The target is a MarR family transcriptional regulator from Shewanella, a DNA-binding protein, and the sequence here may cover just one domain.

Target sequence: MQEKSGFIMVDILRMLSIAFQVHEKIADISLVQADVLKRADMTPGIRQVELAEQMRIQPAKLGRIVDQLAEMGLLERRKPTNDQRVNGLFVTSAASETLKIIGDVVDELWVPAWKNIDPQHVEIFRQVLLKIQHNLASHSDHPSIRRSTKPLLEG

The binder is a helical miniprotein of 94 residues.

Starting sequence: SDDDDDEVREIFLRLNRLFRRLRRLVVKLAKKAKDGEPDSEEEVREFIRIAREVARVIREGADHLDADDIEELLEKLDILIEIAAELRELIRRQ

Here is the predicted structure of the unmutated complex.
Amino acid sequence: MQEKSGFIMVDILRMLSIAFQVHEKIADISLVQADVLKRADMTPGIRQVELAEQMRIQPAKLGRIVDQLAEMGLLERRKPTNDQRVNGLFVTSAASETLKIIGDVVDELWVPAWKNIDPQHVEIFRQVLLKIQHNLASHSDHPSIRRSTKPLLEG
Amino acid sequence: SDDDDDEVREIFLRLNRLFRRLRRLVVKLAKKAKDGEPDSEEEVREFIRIAREVARVIREGADHLDADDIEELLEKLDILIEIAAELRELIRRQ
């Protein structure tokens, strides 16, 4: 198969990013900030190093995003009872409405993207994406893709 | 050093506040384009002022920022400027 899927995926992500950034309900938070907030909500107490690894971004970059979310009152660093040497990330009670709006906006942005696509094909597509993600993450031929803190795939 | 880390943190916090203001102005323009309302010269002037401030903060902080950070920040700014210009063109054609 010709390697054209990457250019299509980049275009799709750029279109969704722009639509998110101009959405009237979500103007105060960027897509990467929303991603960090959602992941911290799903895994309360997650360490910054672990979250940076999940997102495949440099820990310093994640630290700056966490600083921004903390200044906005949406995220906080706390030391878990079981490991006082390392802070974990916790969403604040003020983040509840923001998290709901993020979910609603993301769902809304995808509605036109699925137009005239068989729901069975949407589910197959999701499963294929998960397998591709797993394959790339599991393969060691390019350790910079798997373990680099530099955003090689982002750039 | 700890002083350099604090300065980088403060630069990114200041930039985040400025970018939030730019996004709010873009959303206002988008709403006016949707509602068929004219843009405000004061709001456009404010957008330009804040965009210039973002560029100034990046430039003055350049000694503390790596090239990848600078490129990403400038691209983020350029995207918002492009969106605002397109929305203004849409408003003027109405």
């Amino acid at each position: 198969m010709q390697e054209k899927s990457g250019f299509i995926m980049v275009d799709i992500l750029r279109m969704l990013s722009i639509a998110f950034q101009v959405h009237e309900k979500i103007a105060d938070i960027s897509l990467v900030q929303a991603d960090v907030l959602k992941r911290a909500d799903m895994t309360p107490g997650i360490r910054q190093v672990e979250l940076a690894e999940q997102m495949r971004i440099q820990p310093a970059k994640l630290g700056r995003i966490v600083d921004q979310l903390a200044e906005m009152g949406l995220l906080e660093r706390r030391k878990p009872t079981n490991d006082q040497r390392v802070n974990g990330l916790f969403v604040t009670s003020a983040a509840s409405e923001t998290l709901k709006i993020i979910g609603d906006v993301v769902d809304e942005l995808w509605v036109p993207a699925w137009k005239n696509i068989d729901p069975q094909h949407v589910e197959i597509f999701r499963q294929v994406l998960l397998k591709i993600q797993h394959n790339l993450a599991s393969h060691s031929d390019h350790p910079s893709i798997r373990r680099s803190t530099k955003p090689l795939l982002e750039g | 050093s700890d002083d350099d880390d604090d300065e980088v943190r403060e630069i990114f916090l200041r930039l985040n506040r400025l970018f939030r203001r730019l996004r709010r102005l873009v959303v206002k323009l988008a709403k006016k384009a949707k509602d068929g309302e004219p843009d405000s010269e004061e709001e456009v002037r404010e957008f330009i002022r804040i965009a210039r401030e973002v560029a100034r903060v990046i430039r003055e902080g350049a000694d503390h920022l790596d090239a990848d950070d600078i490129e990403e920040l400038l691209e983020k700014l350029d995207i918002l400027i492009e969106i605002a210009a397109e929305l203004r063109e849409l408003i003027r054609r109405q």

The site spans target helices and loops, with a partly hydrophobic patch around Ile18 and Val22, acidic Asp28, Asp67 and Glu71, and basic Lys61 and Arg64. The binder meets it with its first and third helices. All structures and outcomes here are model predictions, and experiments might disagree.

Consider tyrosine in place of the binder's Arg20 with glutamate in place of Asp68, a pair predicted to worsen binding greatly. Arg20 hydrogen-bonds to the backbone of target Asp28 and rests against Met72. Tyrosine still bonds to Asp28 but loses Met72 and the positive charge. Position 68 makes no steady contact either way, so the tyrosine is the likelier cause.

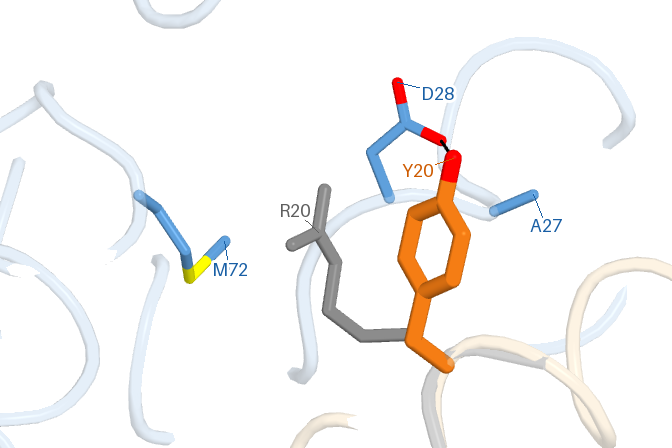
Tyrosine (orange) in place of Arg20 (gray), with target Ala27, Asp28 and Met72 in blue. Dashes in these pictures mark polar contacts in a single prediction; the description keeps to bonds found in a majority of the models.

Carrying proline in place of Asp2 and tyrosine in place of Ile79, the binder is expected to attach about as firmly as before. Neither original residue holds the target, nor does the proline. The tyrosine lies against target Arg14 and Ile18 and bonds to the Ile18 backbone, yet these new contacts bring no net gain.

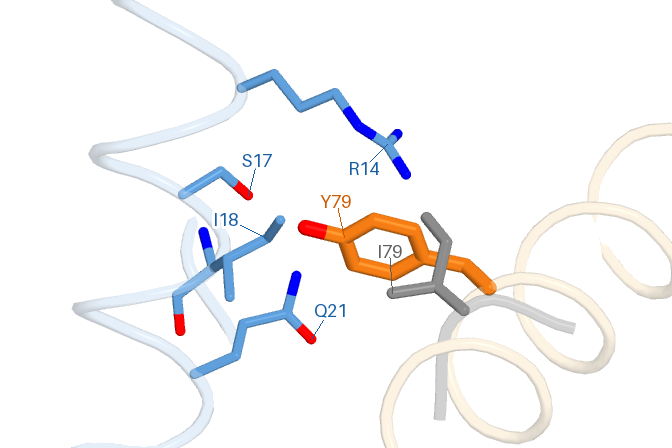
Tyrosine in place of Ile79, with target Arg14, Ser17, Ile18 and Gln21.

According to the model, serine in place of Ala51, again with tyrosine in place of Ile79, leaves binding essentially unaffected. Position 51, on the second helix, stays out of contact. The ring now leans on target Ile18 and Gln21, while binder Glu72 sits near the like charge of target Glu154. The starting design remains the running best.

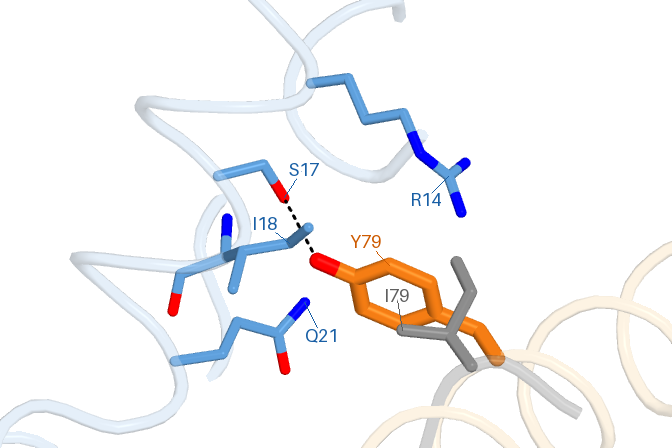
Tyrosine in place of Ile79, with target Arg14, Ser17, Ile18 and Gln21.

Glutamate in place of Arg20, tyrosine in place of Val27 and aspartate in place of Glu75 shift predicted binding sharply for the worse. The variant has no reliable docked arrangement, so its contacts cannot be read. Plausibly, glutamate is repelled by target Asp28, and tyrosine crowds the spot where valine fits against Val22, Glu24 and Ala27.

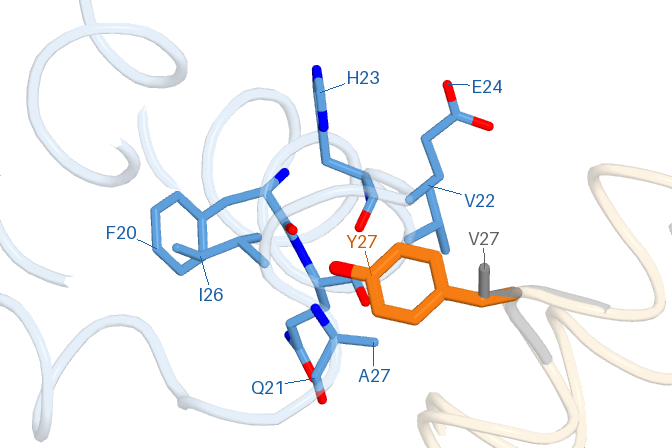
Tyrosine in place of Val27, overlaid on the earlier design's pose, with target Phe20 through Glu24, Ile26 and Ala27.

With glutamate in place of Asp69, aspartate in place of Glu72 and glutamate in place of Lys76, the modelled complex strengthens. Positions 69 and 72 keep their salt bridges to target Arg64 and Lys61, and 76 has no steady partner. Binder Val27 gains target His23, while Arg23 loses a bond to the Ala27 backbone. Adjusted reach or extra negative charge may suit the basic patch, though no substitution is isolated. All three enter the running best.

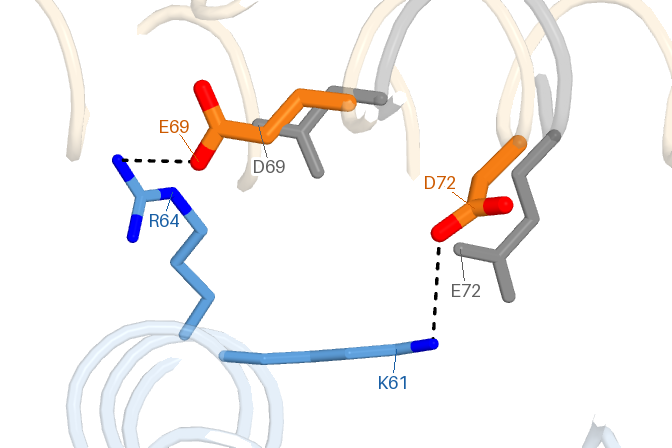
Glutamate in place of Asp69 and aspartate in place of Glu72, with target Lys61 and Arg64.

Glutamate in place of Lys31 with asparagine in place of Asp72 signals a large predicted affinity loss. Lys31 only grazes target Glu24, but glutamate puts a like charge beside it. Neutral asparagine gives up the salt bridge to Lys61. Either electrostatic change could be responsible.

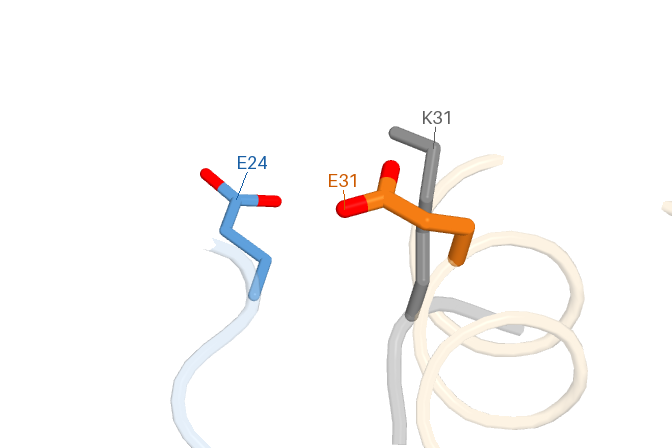
Glutamate in place of Lys31, with target Glu24.

Take threonine in place of Ala30 with asparagine in place of Asp68, which tends to worsen modelled binding. Threonine, like alanine, just brushes target Val22, and asparagine loses a faint touch on Gln58. Elsewhere binder Val27 loses His23, but other contacts form, so the contacts do not clearly explain the decline.

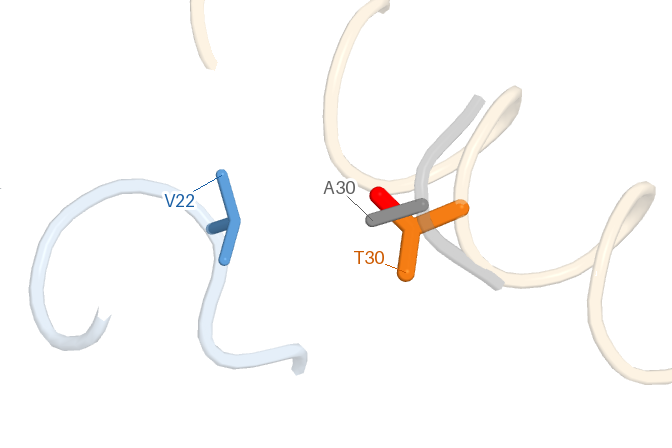
Threonine in place of Ala30, with target Val22.

Carrying phenylalanine in place of Val8, histidine in place of Phe12 and glutamate in place of Asn16, the binder is predicted to hold far less firmly. Position 8 loses its slight touch on target Arg64. Histidine stays against Arg64, but the backbone bond from position 12 to Gln68 disappears. Glutamate keeps asparagine's partners, Gln33 and Gln68. Binder Leu13, Arg17 and Arg20 also shed contacts, suggesting the first helix sits less well.

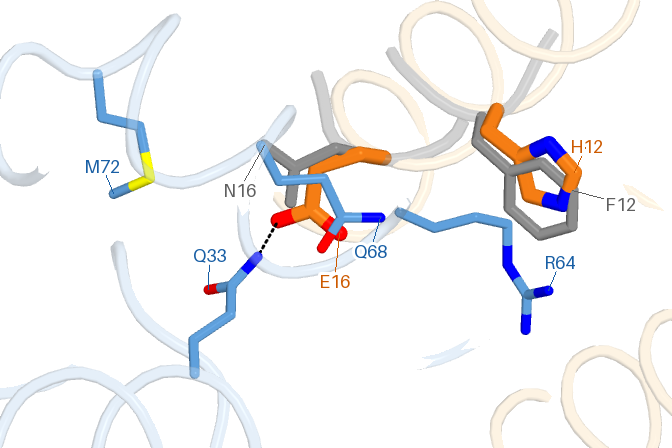
Glutamate in place of Asn16 and histidine in place of Phe12, with target Gln33, Arg64, Gln68 and Met72.

In the model, tyrosine in place of Ile79 with alanine in place of Arg93 increases binding. Isoleucine only skims target Gln21, whereas tyrosine hydrogen-bonds to Ser17, including its backbone. Binder Arg20 trades its backbone bond to Asp28 for a salt bridge, and Arg23 settles against Gln21 and Asp28. Position 93 makes no steady contact. Since earlier variants with this tyrosine gained nothing, its value may depend on the accompanying substitutions. Both join the running best.

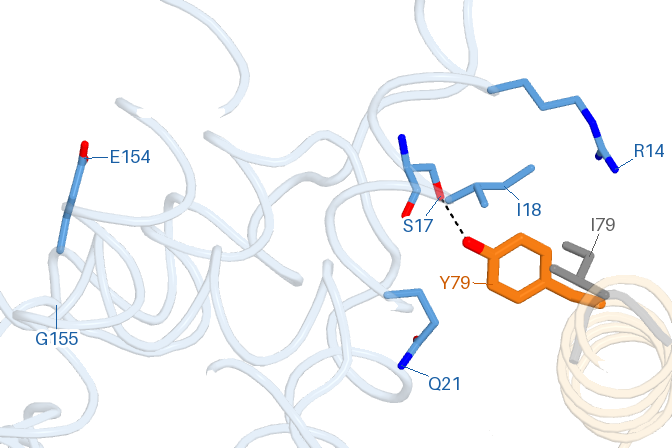
Tyrosine in place of Ile79, with target Arg14, Ser17, Ile18, Gln21, Glu154 and Gly155.

Glutamine in place of Arg17 and arginine in place of Ile83, when placed in the running best, weaken predicted binding markedly. The salt bridge from position 17 to target Glu71 becomes a hydrogen bond. Ile83 nestles against Ile18 and Gln21, while arginine hardly reaches Val22, perhaps because a charged side chain suits this patch poorly.

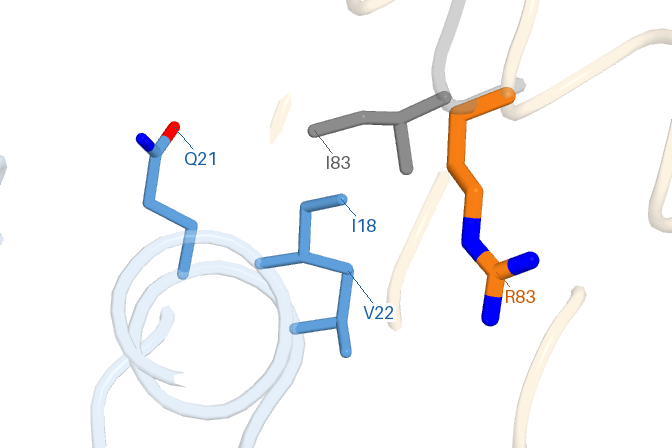
Arginine in place of Ile83, with target Ile18, Gln21 and Val22.

Owing to phenylalanine in place of Leu13, tyrosine in place of Arg17 and leucine in place of Glu82, the modelled complex weakens greatly. Phenylalanine keeps target Asp67 and Glu71 but loses Gln68. The other two substitutions remove salt bridges, to Glu71 and Arg14 respectively, with no contact in return, which probably accounts for much of the loss.

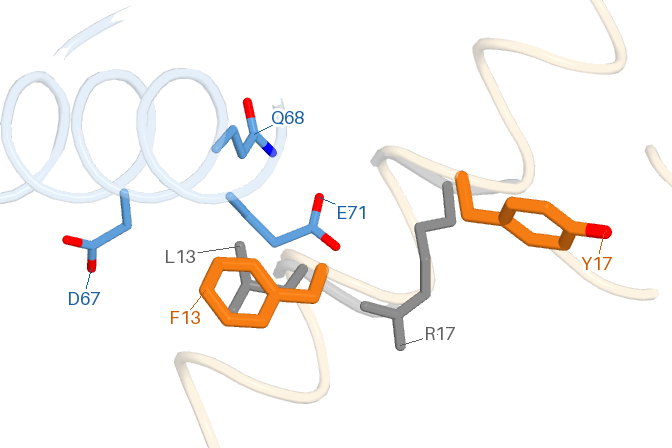
Phenylalanine in place of Leu13 and tyrosine in place of Arg17, with target Asp67, Gln68 and Glu71.

Tyrosine in place of Asn16, lysine in place of Glu69 and tryptophan in place of Tyr79 point to a large loss of computed affinity. Position 16 abandons target Gln33 and Gln68 for Met72. Lysine sets a positive charge against Arg64, which now pairs with binder Asp72. Tryptophan lies on Ser17 and Ile18 and bonds to Gln21, but lacks tyrosine's bonds to Ser17. Any of these could contribute.

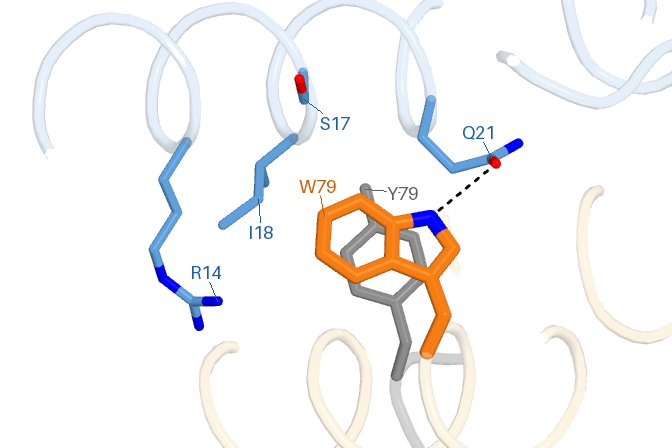
Tryptophan in place of Tyr79, with target Arg14, Ser17, Ile18 and Gln21.

Consider tryptophan in place of Phe12, glutamine in place of Leu13 and leucine in place of Arg20, together predicted to worsen binding severely. Tryptophan retains target Arg64. Glutamine exchanges leucine's broad packing for a hydrogen bond to Glu71, and Leu20 touches Asp28 without a salt bridge and loses Met72. Binder Asn16 and Arg17 also lose polar links, suggesting the disruption spreads along the helix.

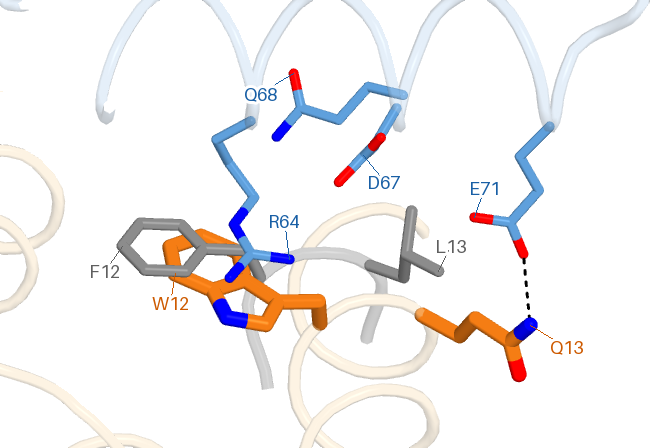
Glutamine in place of Leu13 and tryptophan in place of Phe12, with target Arg64, Asp67, Gln68 and Glu71.

Carrying lysine in place of Leu13, isoleucine in place of Val27 and aspartate in place of Glu69, the binder is expected to attach much less firmly. Lysine rests only on target Glu71, and isoleucine only on Val22, giving up His23, Glu24 and Ala27. Aspartate keeps the Arg64 salt bridge, so lost packing seems the likelier explanation.

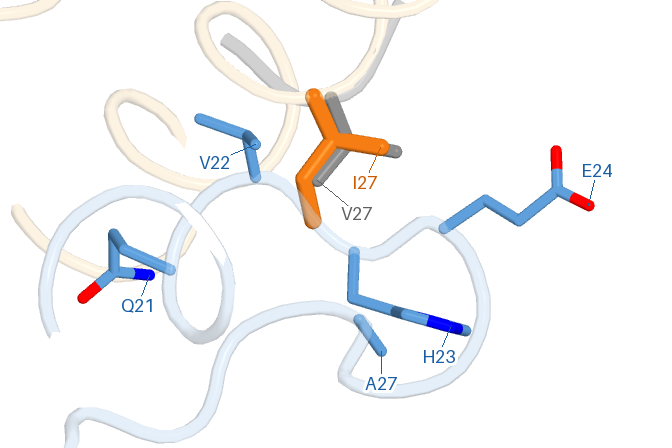
Isoleucine in place of Val27, with target Gln21 through Glu24 and Ala27.

According to the model, alanine in place of Arg20, methionine in place of Val27 and proline in place of Ile83 decrease binding steeply. Alanine is too short to keep the hold on target Asp28 and Met72. Methionine loses Val22 and His23. Proline loses Ile18 and Gln21 and may also distort the third helix.

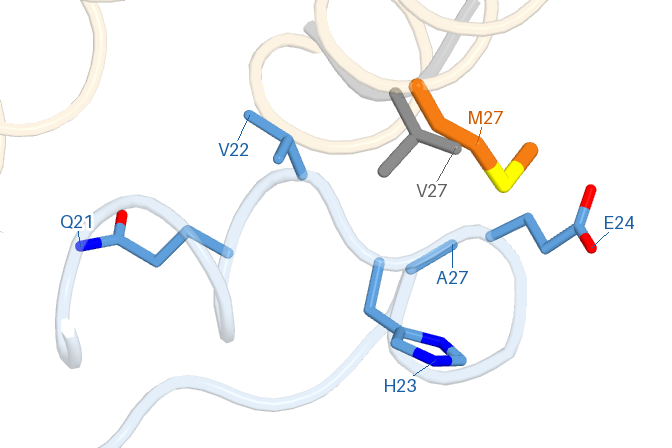
Methionine in place of Val27, with target Gln21 through Glu24 and Ala27.

The overall best design carries Glu69, Asp72, Glu76, Tyr79 and Ala93. It is predicted to bind far better than the start, with a confidently modelled interface.

Final sequence: SDDDDDEVREIFLRLNRLFRRLRRLVVKLAKKAKDGEPDSEEEVREFIRIAREVARVIREGADHLDADEIEDLLEELDYLIEIAAELRELIRAQ

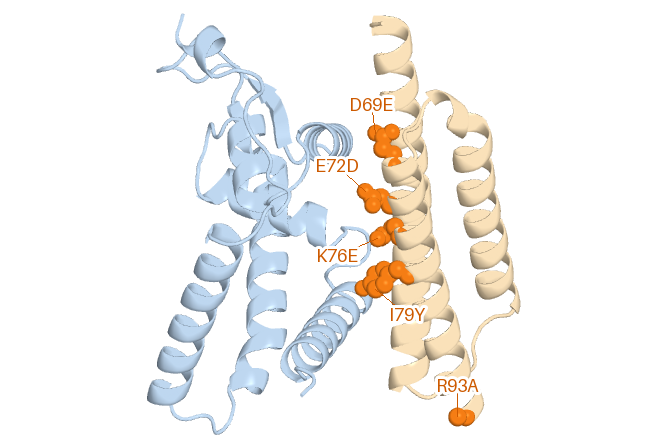
The final complex, with the target pale blue, the binder pale orange and side chains that differ from the start as orange spheres.

Because substitutions came in groups, preferences at single positions remain inferences. On the binder's first helix, the predictions favor arginines facing target acids: Arg9 to Asp67, Arg17 to Glu71, and Arg20 and Arg24 to Asp28. Between them, they favor Phe12 against target Arg64, a small amide at 16 bonding to Gln33, and closely fitting aliphatic residues, with Leu13 across Asp67, Gln68 and Glu71, and Val27 against Val22 through Glu24 and Ala27.

On the third helix, they favor acids at 69, 72 and 82, facing target Arg64, Lys61 and Arg14, along with Ile83 against Ile18 and Gln21 and, in this setting, Tyr79 bonding to Ser17. They argue against removing salt bridges, bringing like charges together, enlarging Val27, and putting polar or charged side chains at 13 or 83.